# Mutating an antibody Fv against a DUF3077 domain-containing protein

The site on this DUF3077 domain-containing protein from Gammaproteobacteria mixes exposed hydrophobic side chains with charged ones, many of them acidic. A binder has to cover the greasy helical surface without stripping water from charges it cannot pair.

Target: MLKIVPDPPSPQDHAHFLEDTLVRALEYAFCALTVANQAVQLKPRSPGAILMLAAAHEMEAVRTLLESALAQVQHSAQTPSEPPTLH

Starting Fv: VH: QVQLVQSGAEVKKPGSSVKVSCKASGGLFNYLFTHWVRQAPGQGLEWIGRILPEYNVINYNQKFKGRATITADKSTSTAYMELSSLRSEDTAVYYCARHAQPLLRVFAYWGQGTLVTVSS VL: QIQLTQSPSSLSASVGDRVTITCSASSSVSYIYWYQQKPGKAPKAWIYYTDELASGVPSRFSGSGSGTDYTLTISSLQPEDFATYYCQQDSSKPYTFGGGTKVEIK

A model of the two together, with the target as the first chain:
Amino acid sequence: MLKIVPDPPSPQDHAHFLEDTLVRALEYAFCALTVANQAVQLKPRSPGAILMLAAAHEMEAVRTLLESALAQVQHSAQTPSEPPTLH
Amino acid sequence: QVQLVQSGAEVKKPGSSVKVSCKASGGLFNYLFTHWVRQAPGQGLEWIGRILPEYNVINYNQKFKGRATITADKSTSTAYMELSSLRSEDTAVYYCARHAQPLLRVFAYWGQGTLVTVSS
Amino acid sequence: QIQLTQSPSSLSASVGDRVTITCSASSSVSYIYWYQQKPGKAPKAWIYYTDELASGVPSRFSGSGSGTDYTLTISSLQPEDFATYYCQQDSSKPYTFGGGTKVEIK
Repeated sequence: MLKIVPDPPSPQDHAHFLEDTLVRALEYAFCALTVANQAVQLKPRSPGAILMLAAAHEMEAVRTLLESALAQVQHSAQTPSEPPTLH
Repeated sequence: QVQLVQSGAEVKKPGSSVKVSCKASGGLFNYLFTHWVRQAPGQGLEWIGRILPEYNVINYNQKFKGRATITADKSTSTAYMELSSLRSEDTAVYYCARHAQPLLRVFAYWGQGTLVTVSS
Repeated sequence: QIQLTQSPSSLSASVGDRVTITCSASSSVSYIYWYQQKPGKAPKAWIYYTDELASGVPSRFSGSGSGTDYTLTISSLQPEDFATYYCQQDSSKPYTFGGGTKVEIK
């Protein structure tokens, strides 16, 4: 049975889906950094470890961008009608 | 070894509030969701909500939105769940639960449970 | 909200019996998690991602399913297996649990 493509979510639904997506991406980034650090410890100072540290550095940059995006989504969810604590 | 230690049992009157604590031992408190789940006597399990302390991401089951408040204190590795406007049907054991790691999405660690009794 | 319906709600079986518990979702889910709970105790993680046994779970337990229909099977029931078993989904918030299946030993 073919699934019908659902309508786009409302603005409130969209913000929750984006927050969940960014949190999921942060979870993947955390685990990738953990694996990278473990790989470095297998052969420290090897050429492979140097490349792995470079990859980890790029993943740290990705994590920073994801954190910034998450903060923007959280700010937007509080701003459009009024901060929840100020209603 | 991760342990979740909850505050003790409470007896409350209807209309009042209760705040249950859940202290985690071990690392990663800030980077893992702490979930709250309750179980009424003789009943099944009901998800209340969750918090990710590092980013202050908080989600509630809509059934409890407006009555439940979930917070965390990163300095003490302690999560809190407060339920207001208590009714007799809120009588339950309240659990905190946690994943073992971010991508392992099962509730691997559970607190011992906190019995909250709401009676006149 | 995705509702999970477990069947049966309770069963009584003899040591050595094969036991099957079903979990039916009101809409498709990616995975089902299973928990074992004994009286007076917190639930324990039992099966995750539909078919992966948690650490220390005996190999007589298995999980299977996809889409809306999932099962937990005990190939040869043992006295220590009497408990209530709950399924759980995390594909959509609120996360929901099945109503539980109480397994009693005759």

All structures and effects on binding here are a model's predictions, not measurements. H: and L: mark the binder's heavy and light chains, and unprefixed residues belong to the target. Numbering runs sequentially along each chain.

At the start, CDR-H3 lies against E27, Y28, F30 and C31, CDR-H1 meets F30 and V23, and CDR-H2 covers V23, L26 and L70. H:R50 and L:K93 form salt bridges with D20. Each trial is compared with its parent, the best design so far.

## Trial 1: H:L103P and L:K93L

Applied to the starting Fv, these mutations are predicted to be strongly detrimental to binding. In the parent, H:L103 rests against E27, Y28 and C31, while L:K93 pairs with D20. The variant has no reliable pose, but proline may distort the loop, and leucine cannot form a salt bridge. Neither is kept.

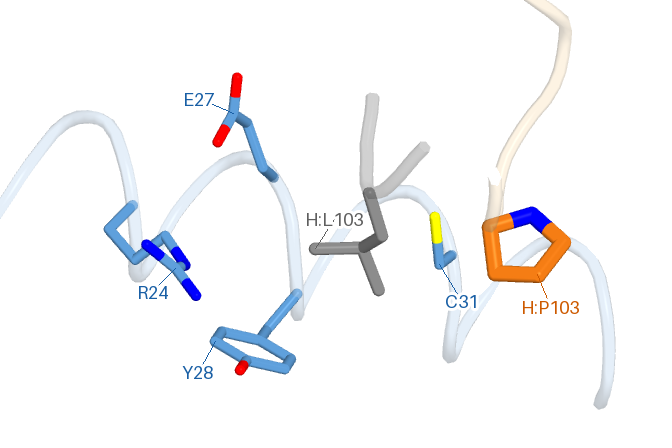
H:L103P overlaid on the parent's pose near E27, Y28 and C31, with the old side chain gray, the new one orange and target residues blue. In every panel, a dashed line is a polar contact in that particular model; a bond that most other predictions lack is treated as absent in the text.

## Trial 2: H:Y55F and H:V57K

If these mutations go ahead, the parent is expected to remain by far the better binder. H:Y55 lies against L26 and L70 and hydrogen-bonds to E67, while H:V57 contacts E19, V23 and L70. The variant cannot be placed confidently. Removing the hydroxyl and bringing charge to a largely hydrophobic patch could both contribute.

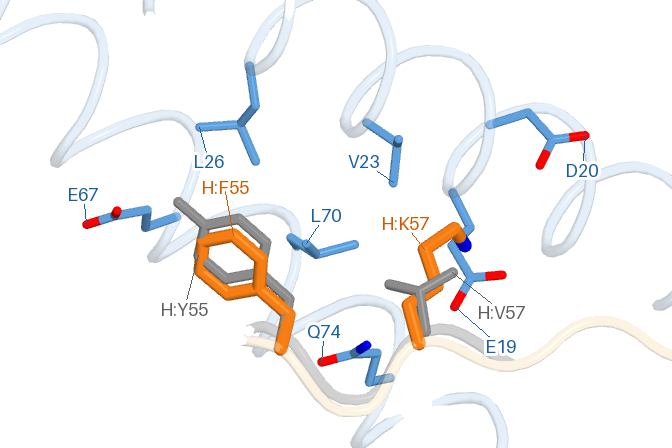
H:Y55F and H:V57K overlaid on the parent's pose near V23, L26, E67 and L70.

## Trial 3: H:V57N, H:P102M and H:R105N

This combination appears highly detrimental to modelled binding and is dropped. It replaces the valine against V23 and L70, the proline against E27, F30 and C31, and an arginine that pairs with E27 despite nearby R24. With no dependable pose, the cause stays unresolved.

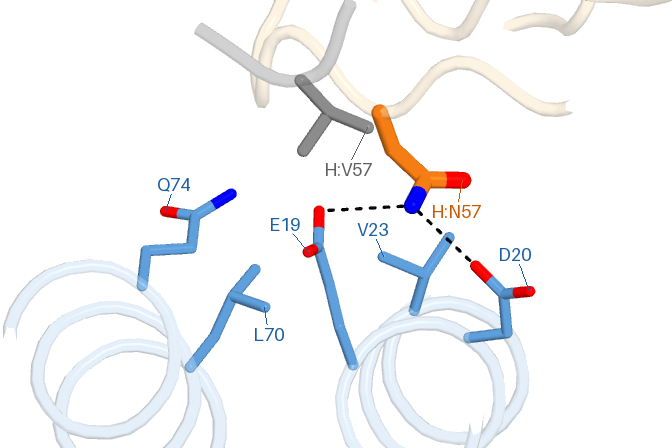
H:V57N with E19, V23 and L70.

## Trial 4: H:F33I and H:Y55L

The prediction for this pair is a much worse binder, so the parent stays. H:F33 normally covers V23, and H:Y55 combines packing with hydrogen bonding. No trustworthy pose emerges. The smaller aliphatic side chains may fill these spaces less well than rings.

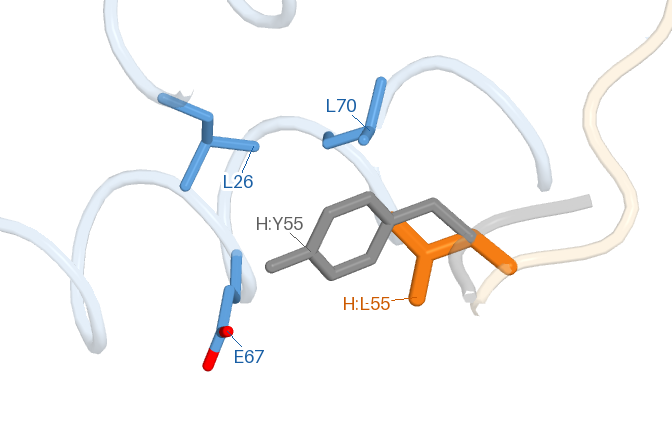
H:Y55L overlaid on the parent's pose beside L26, E67 and L70.

## Trial 5: H:L28T, H:L103G and L:K93F

Our calculations indicate that these mutations disfavor complex formation, and they are discarded. H:T28 loses leucine's contact with F30, H:G103 only grazes E27 and C31, and L:F93 brushes D20 without a salt bridge. The pose shifts, and H:P102 leaves C31. Lost packing and lost charge pairing plausibly share the cost.

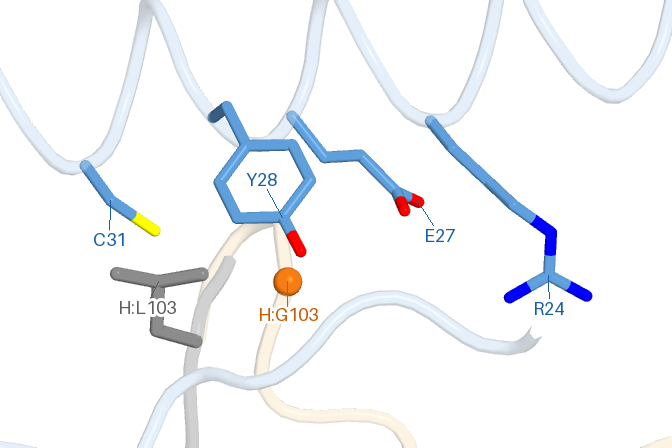
H:L103G with E27, Y28 and C31.

## Trial 6: H:L52R and H:V57M

In this binder, the pair is predicted to harm binding severely and is not kept. H:L52 only skims V23, which H:V57 also contacts. Two longer side chains might crowd this patch, although the variant's placement is too uncertain to tell.

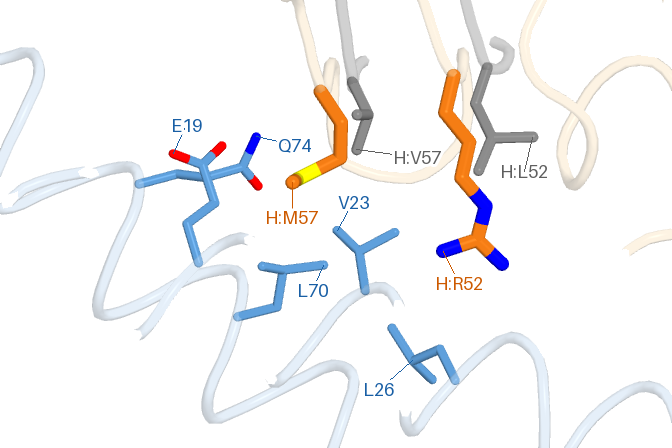
H:V57M and H:L52R with V23, L26 and L70.

## Trial 7: H:V57Y and H:P102K

With these mutations, the variant is expected to bind far less well than the parent, which stays. No convincing pose forms. Tyrosine enlarges the side chain facing E19, V23 and L70, while lysine puts a flexible, charged chain where rigid proline meets F30 and C31.

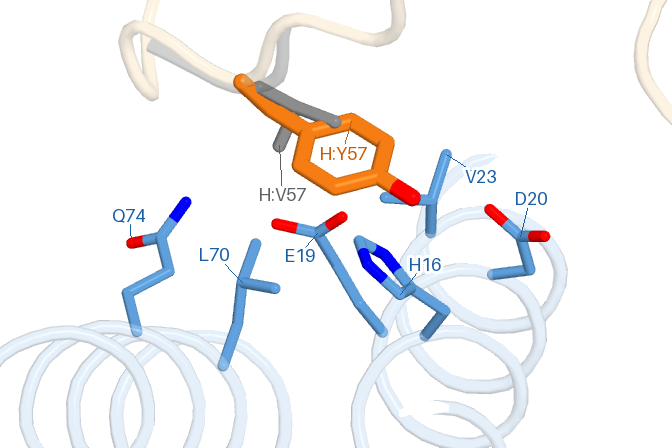
H:V57Y overlaid on the parent's pose near E19, D20, V23 and L70.

## Trial 8: H:V57M and H:N59H

These mutations appear very damaging to predicted binding and are dropped. H:N59 makes only glancing contact with E19 and D20, and a mostly neutral histidine would offer them little attraction. Methionine may also fit poorly in valine's place, but there is no reliable pose to check.

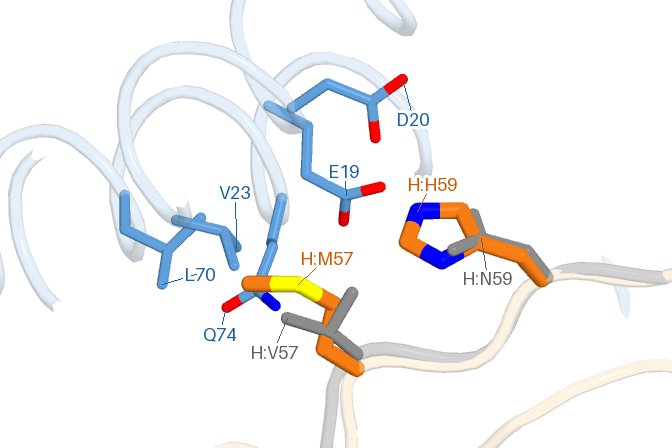
H:V57M and H:N59H overlaid on the parent's pose near E19, D20 and V23.

## Trial 9: H:V57Y and H:N59K

This pair is predicted to give a better binder, which becomes the parent. H:K59 turns a marginal contact into a salt bridge with D20. H:Y57 keeps E19 and V23, leaves L70 and hydrogen-bonds to D20. The pose shifts, separating H:F33 from V23 and L:K93 from D20.

The new polar contacts presumably outweigh these losses. The same tyrosine appears in trial 7, so its accompanying mutation evidently matters.

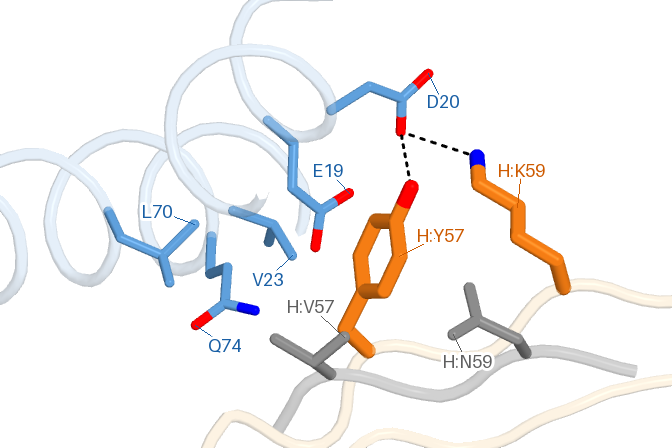
H:V57Y and H:N59K with E19, D20 and V23.

## Trial 10: H:E54R, H:Y57V and L:K93R

Our calculations indicate that this set favors complex formation, and all three carry forward. H:E54 has no steady contact, whereas H:R54 forms a salt bridge with E67. The restored H:V57 gives up D20 and regains L70, and L:R93 renews the light chain's pairing with D20. H:K59 switches to E19, and H:F33 returns to V23.

Each of these three acids now has a cationic partner and the hydrophobic packing is restored, which together probably explain the gain.

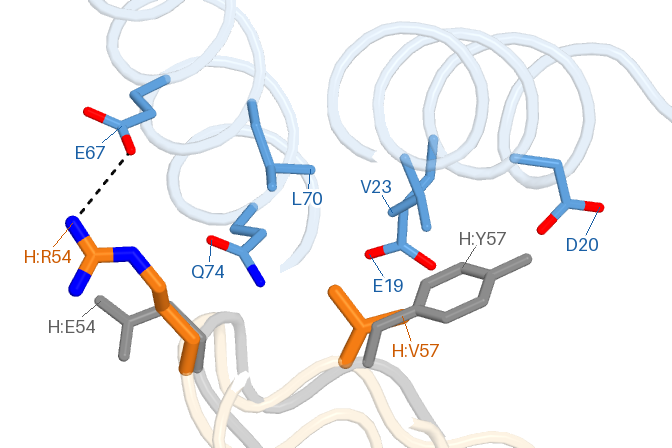
H:Y57V and H:E54R with E19, V23, E67 and L70.

## Trial 11: H:Q101M and H:L104V

Applied to the new parent, these mutations are predicted to weaken binding and are not kept. H:Q101 lies against L2 and K3 and hydrogen-bonds to the K3 backbone, while H:L104 contacts V5. Neither replacement holds a steady contact, and the shifted pose loses the H:L103 backbone hydrogen bond to E27. Holding the target's N-terminal segment may take the amide, leucine's reach or both.

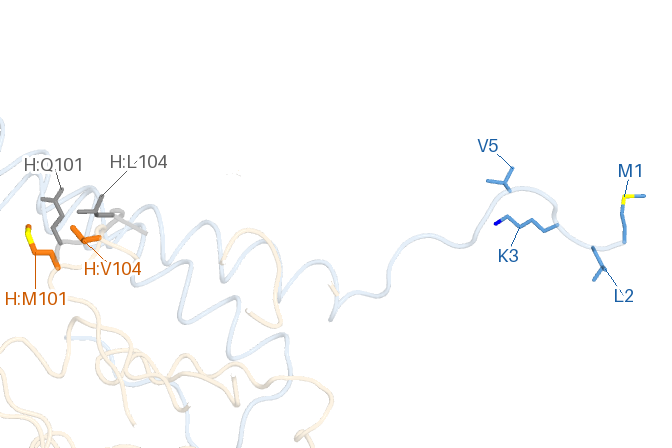
H:Q101M and H:L104V with L2, K3 and V5.

## Trial 12: H:Y31M and H:L103W

If this pair goes ahead, the parent should remain much the better predicted binder. H:Y31 rests on F30, and H:L103 fits against E27 and Y28. The variant has no credible pose. Tryptophan may be too bulky, though this trial cannot separate the two mutations.

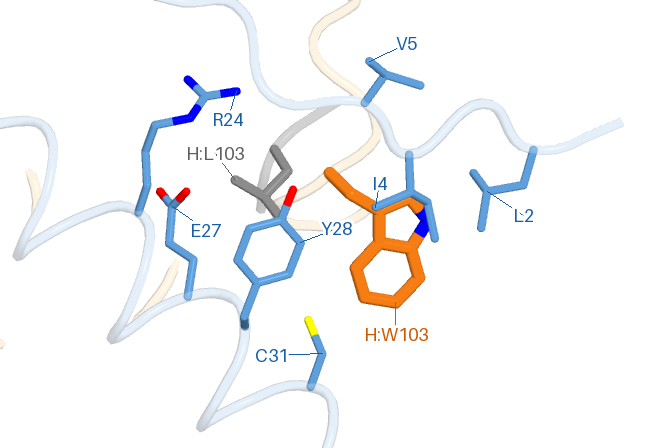
H:L103W with I4, E27, Y28 and C31.

## Trial 13: H:Y31M and H:F107M

These mutations appear beneficial to modelled binding, and both enter the parent. H:M31 keeps F30 and adds E27, perhaps because a flexible chain follows the helix better than a ring. H:R105 loses its salt bridge with E27. Neither H:F107 nor H:M107 steadily touches the target, so contacts cannot explain any contribution there. In hindsight, H:L103W is the likelier problem in trial 12.

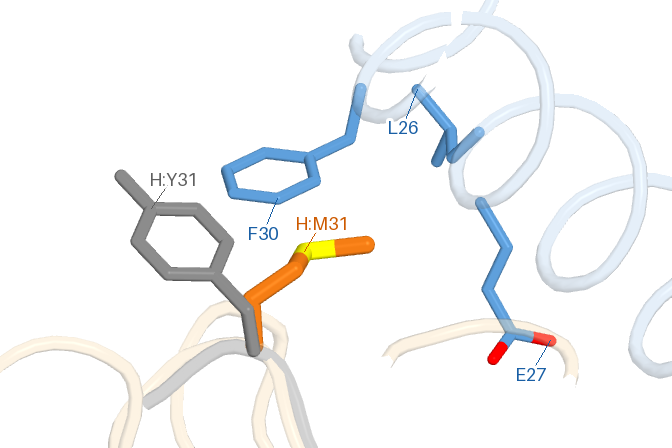
H:Y31M with L26, E27 and F30.

## Trial 14: H:M31F and H:Y55L

The prediction here is a far worse binder, and the parent stays. H:F31 retains F30 but loses E27. H:L55 still lies against L26, E67 and L70, but the hydrogen bonds to E67 and Q74 vanish. Although H:R54 gains F30, H:L28 leaves it, and H:V57 leaves E19 and L70. The tyrosine's hydrogen bonds may help position the wider interface.

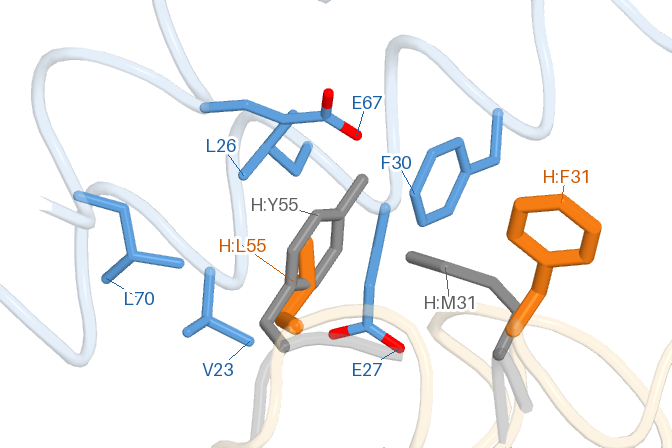
H:Y55L and H:M31F with L26, E27, F30, E67 and L70.

## Trial 15: H:R54K and L:S91H

Our calculations indicate that this pair is roughly neutral toward complex formation, so the parent is retained. H:K54 loses the E67 salt bridge and remains near the like-charged R63. L:H91 gains packing and a hydrogen bond with Q12, where serine has no steady contact. As the pose shifts, H:R105 regains E27 and L:Y49 meets P8. Gains and losses may cancel.

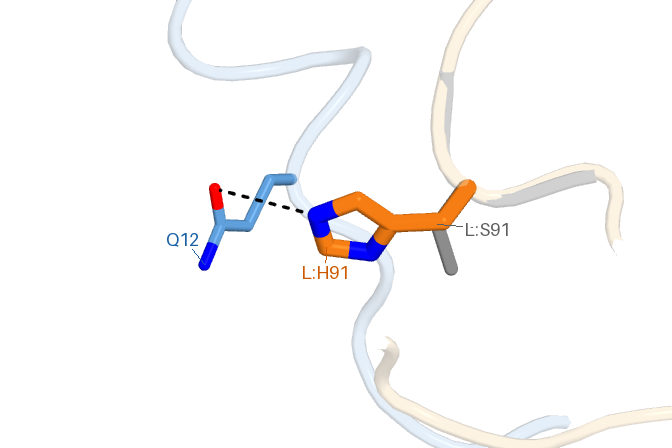
L:S91H beside Q12, with the parent overlaid on the new pose.

## The resulting design

The best design comes from trial 13 and is predicted to bind far better than the start. It carries H:Y31M, H:E54R, H:N59K, H:F107M and L:K93R.

Final Fv: VH: QVQLVQSGAEVKKPGSSVKVSCKASGGLFNMLFTHWVRQAPGQGLEWIGRILPRYNVIKYNQKFKGRATITADKSTSTAYMELSSLRSEDTAVYYCARHAQPLLRVMAYWGQGTLVTVSS VL: QIQLTQSPSSLSASVGDRVTITCSASSSVSYIYWYQQKPGKAPKAWIYYTDELASGVPSRFSGSGSGTDYTLTISSLQPEDFATYYCQQDSSRPYTFGGGTKVEIK

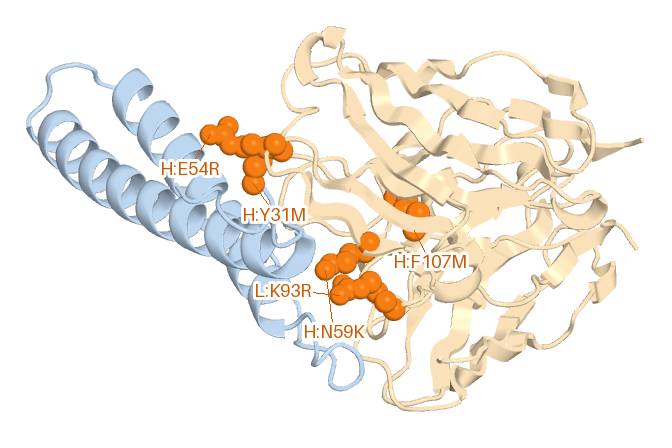
The whole final complex, with the target pale blue, the binder pale orange and side chains that differ from the start as orange spheres.

## What this target wants

The predictions favor hydrophobic packing on the helices. H:L28, H:M31 and H:P102 cover F30, H:F33 and H:V57 cover V23, and H:L103 fits among I4, E27, Y28 and C31. They also favor side chains that both pack and hydrogen-bond: H:Y55 near L26, E67 and L70, and H:Q101 at L2 and K3.

Around that core, they favor long cationic side chains facing acids: H:R54 with E67, H:K59 with E19, L:R93 with D20 and H:R105 with D7.

The predictions argue against replacing H:Y55 or H:P102, putting proline, glycine or tryptophan at H:103, removing the charge at L:93, or giving up the N-terminal contacts. At H:57, valine is favored and tyrosine works in one setting, while lysine, asparagine and methionine occur only in much poorer variants. Every trial combines mutations, so these single-position preferences remain inferences.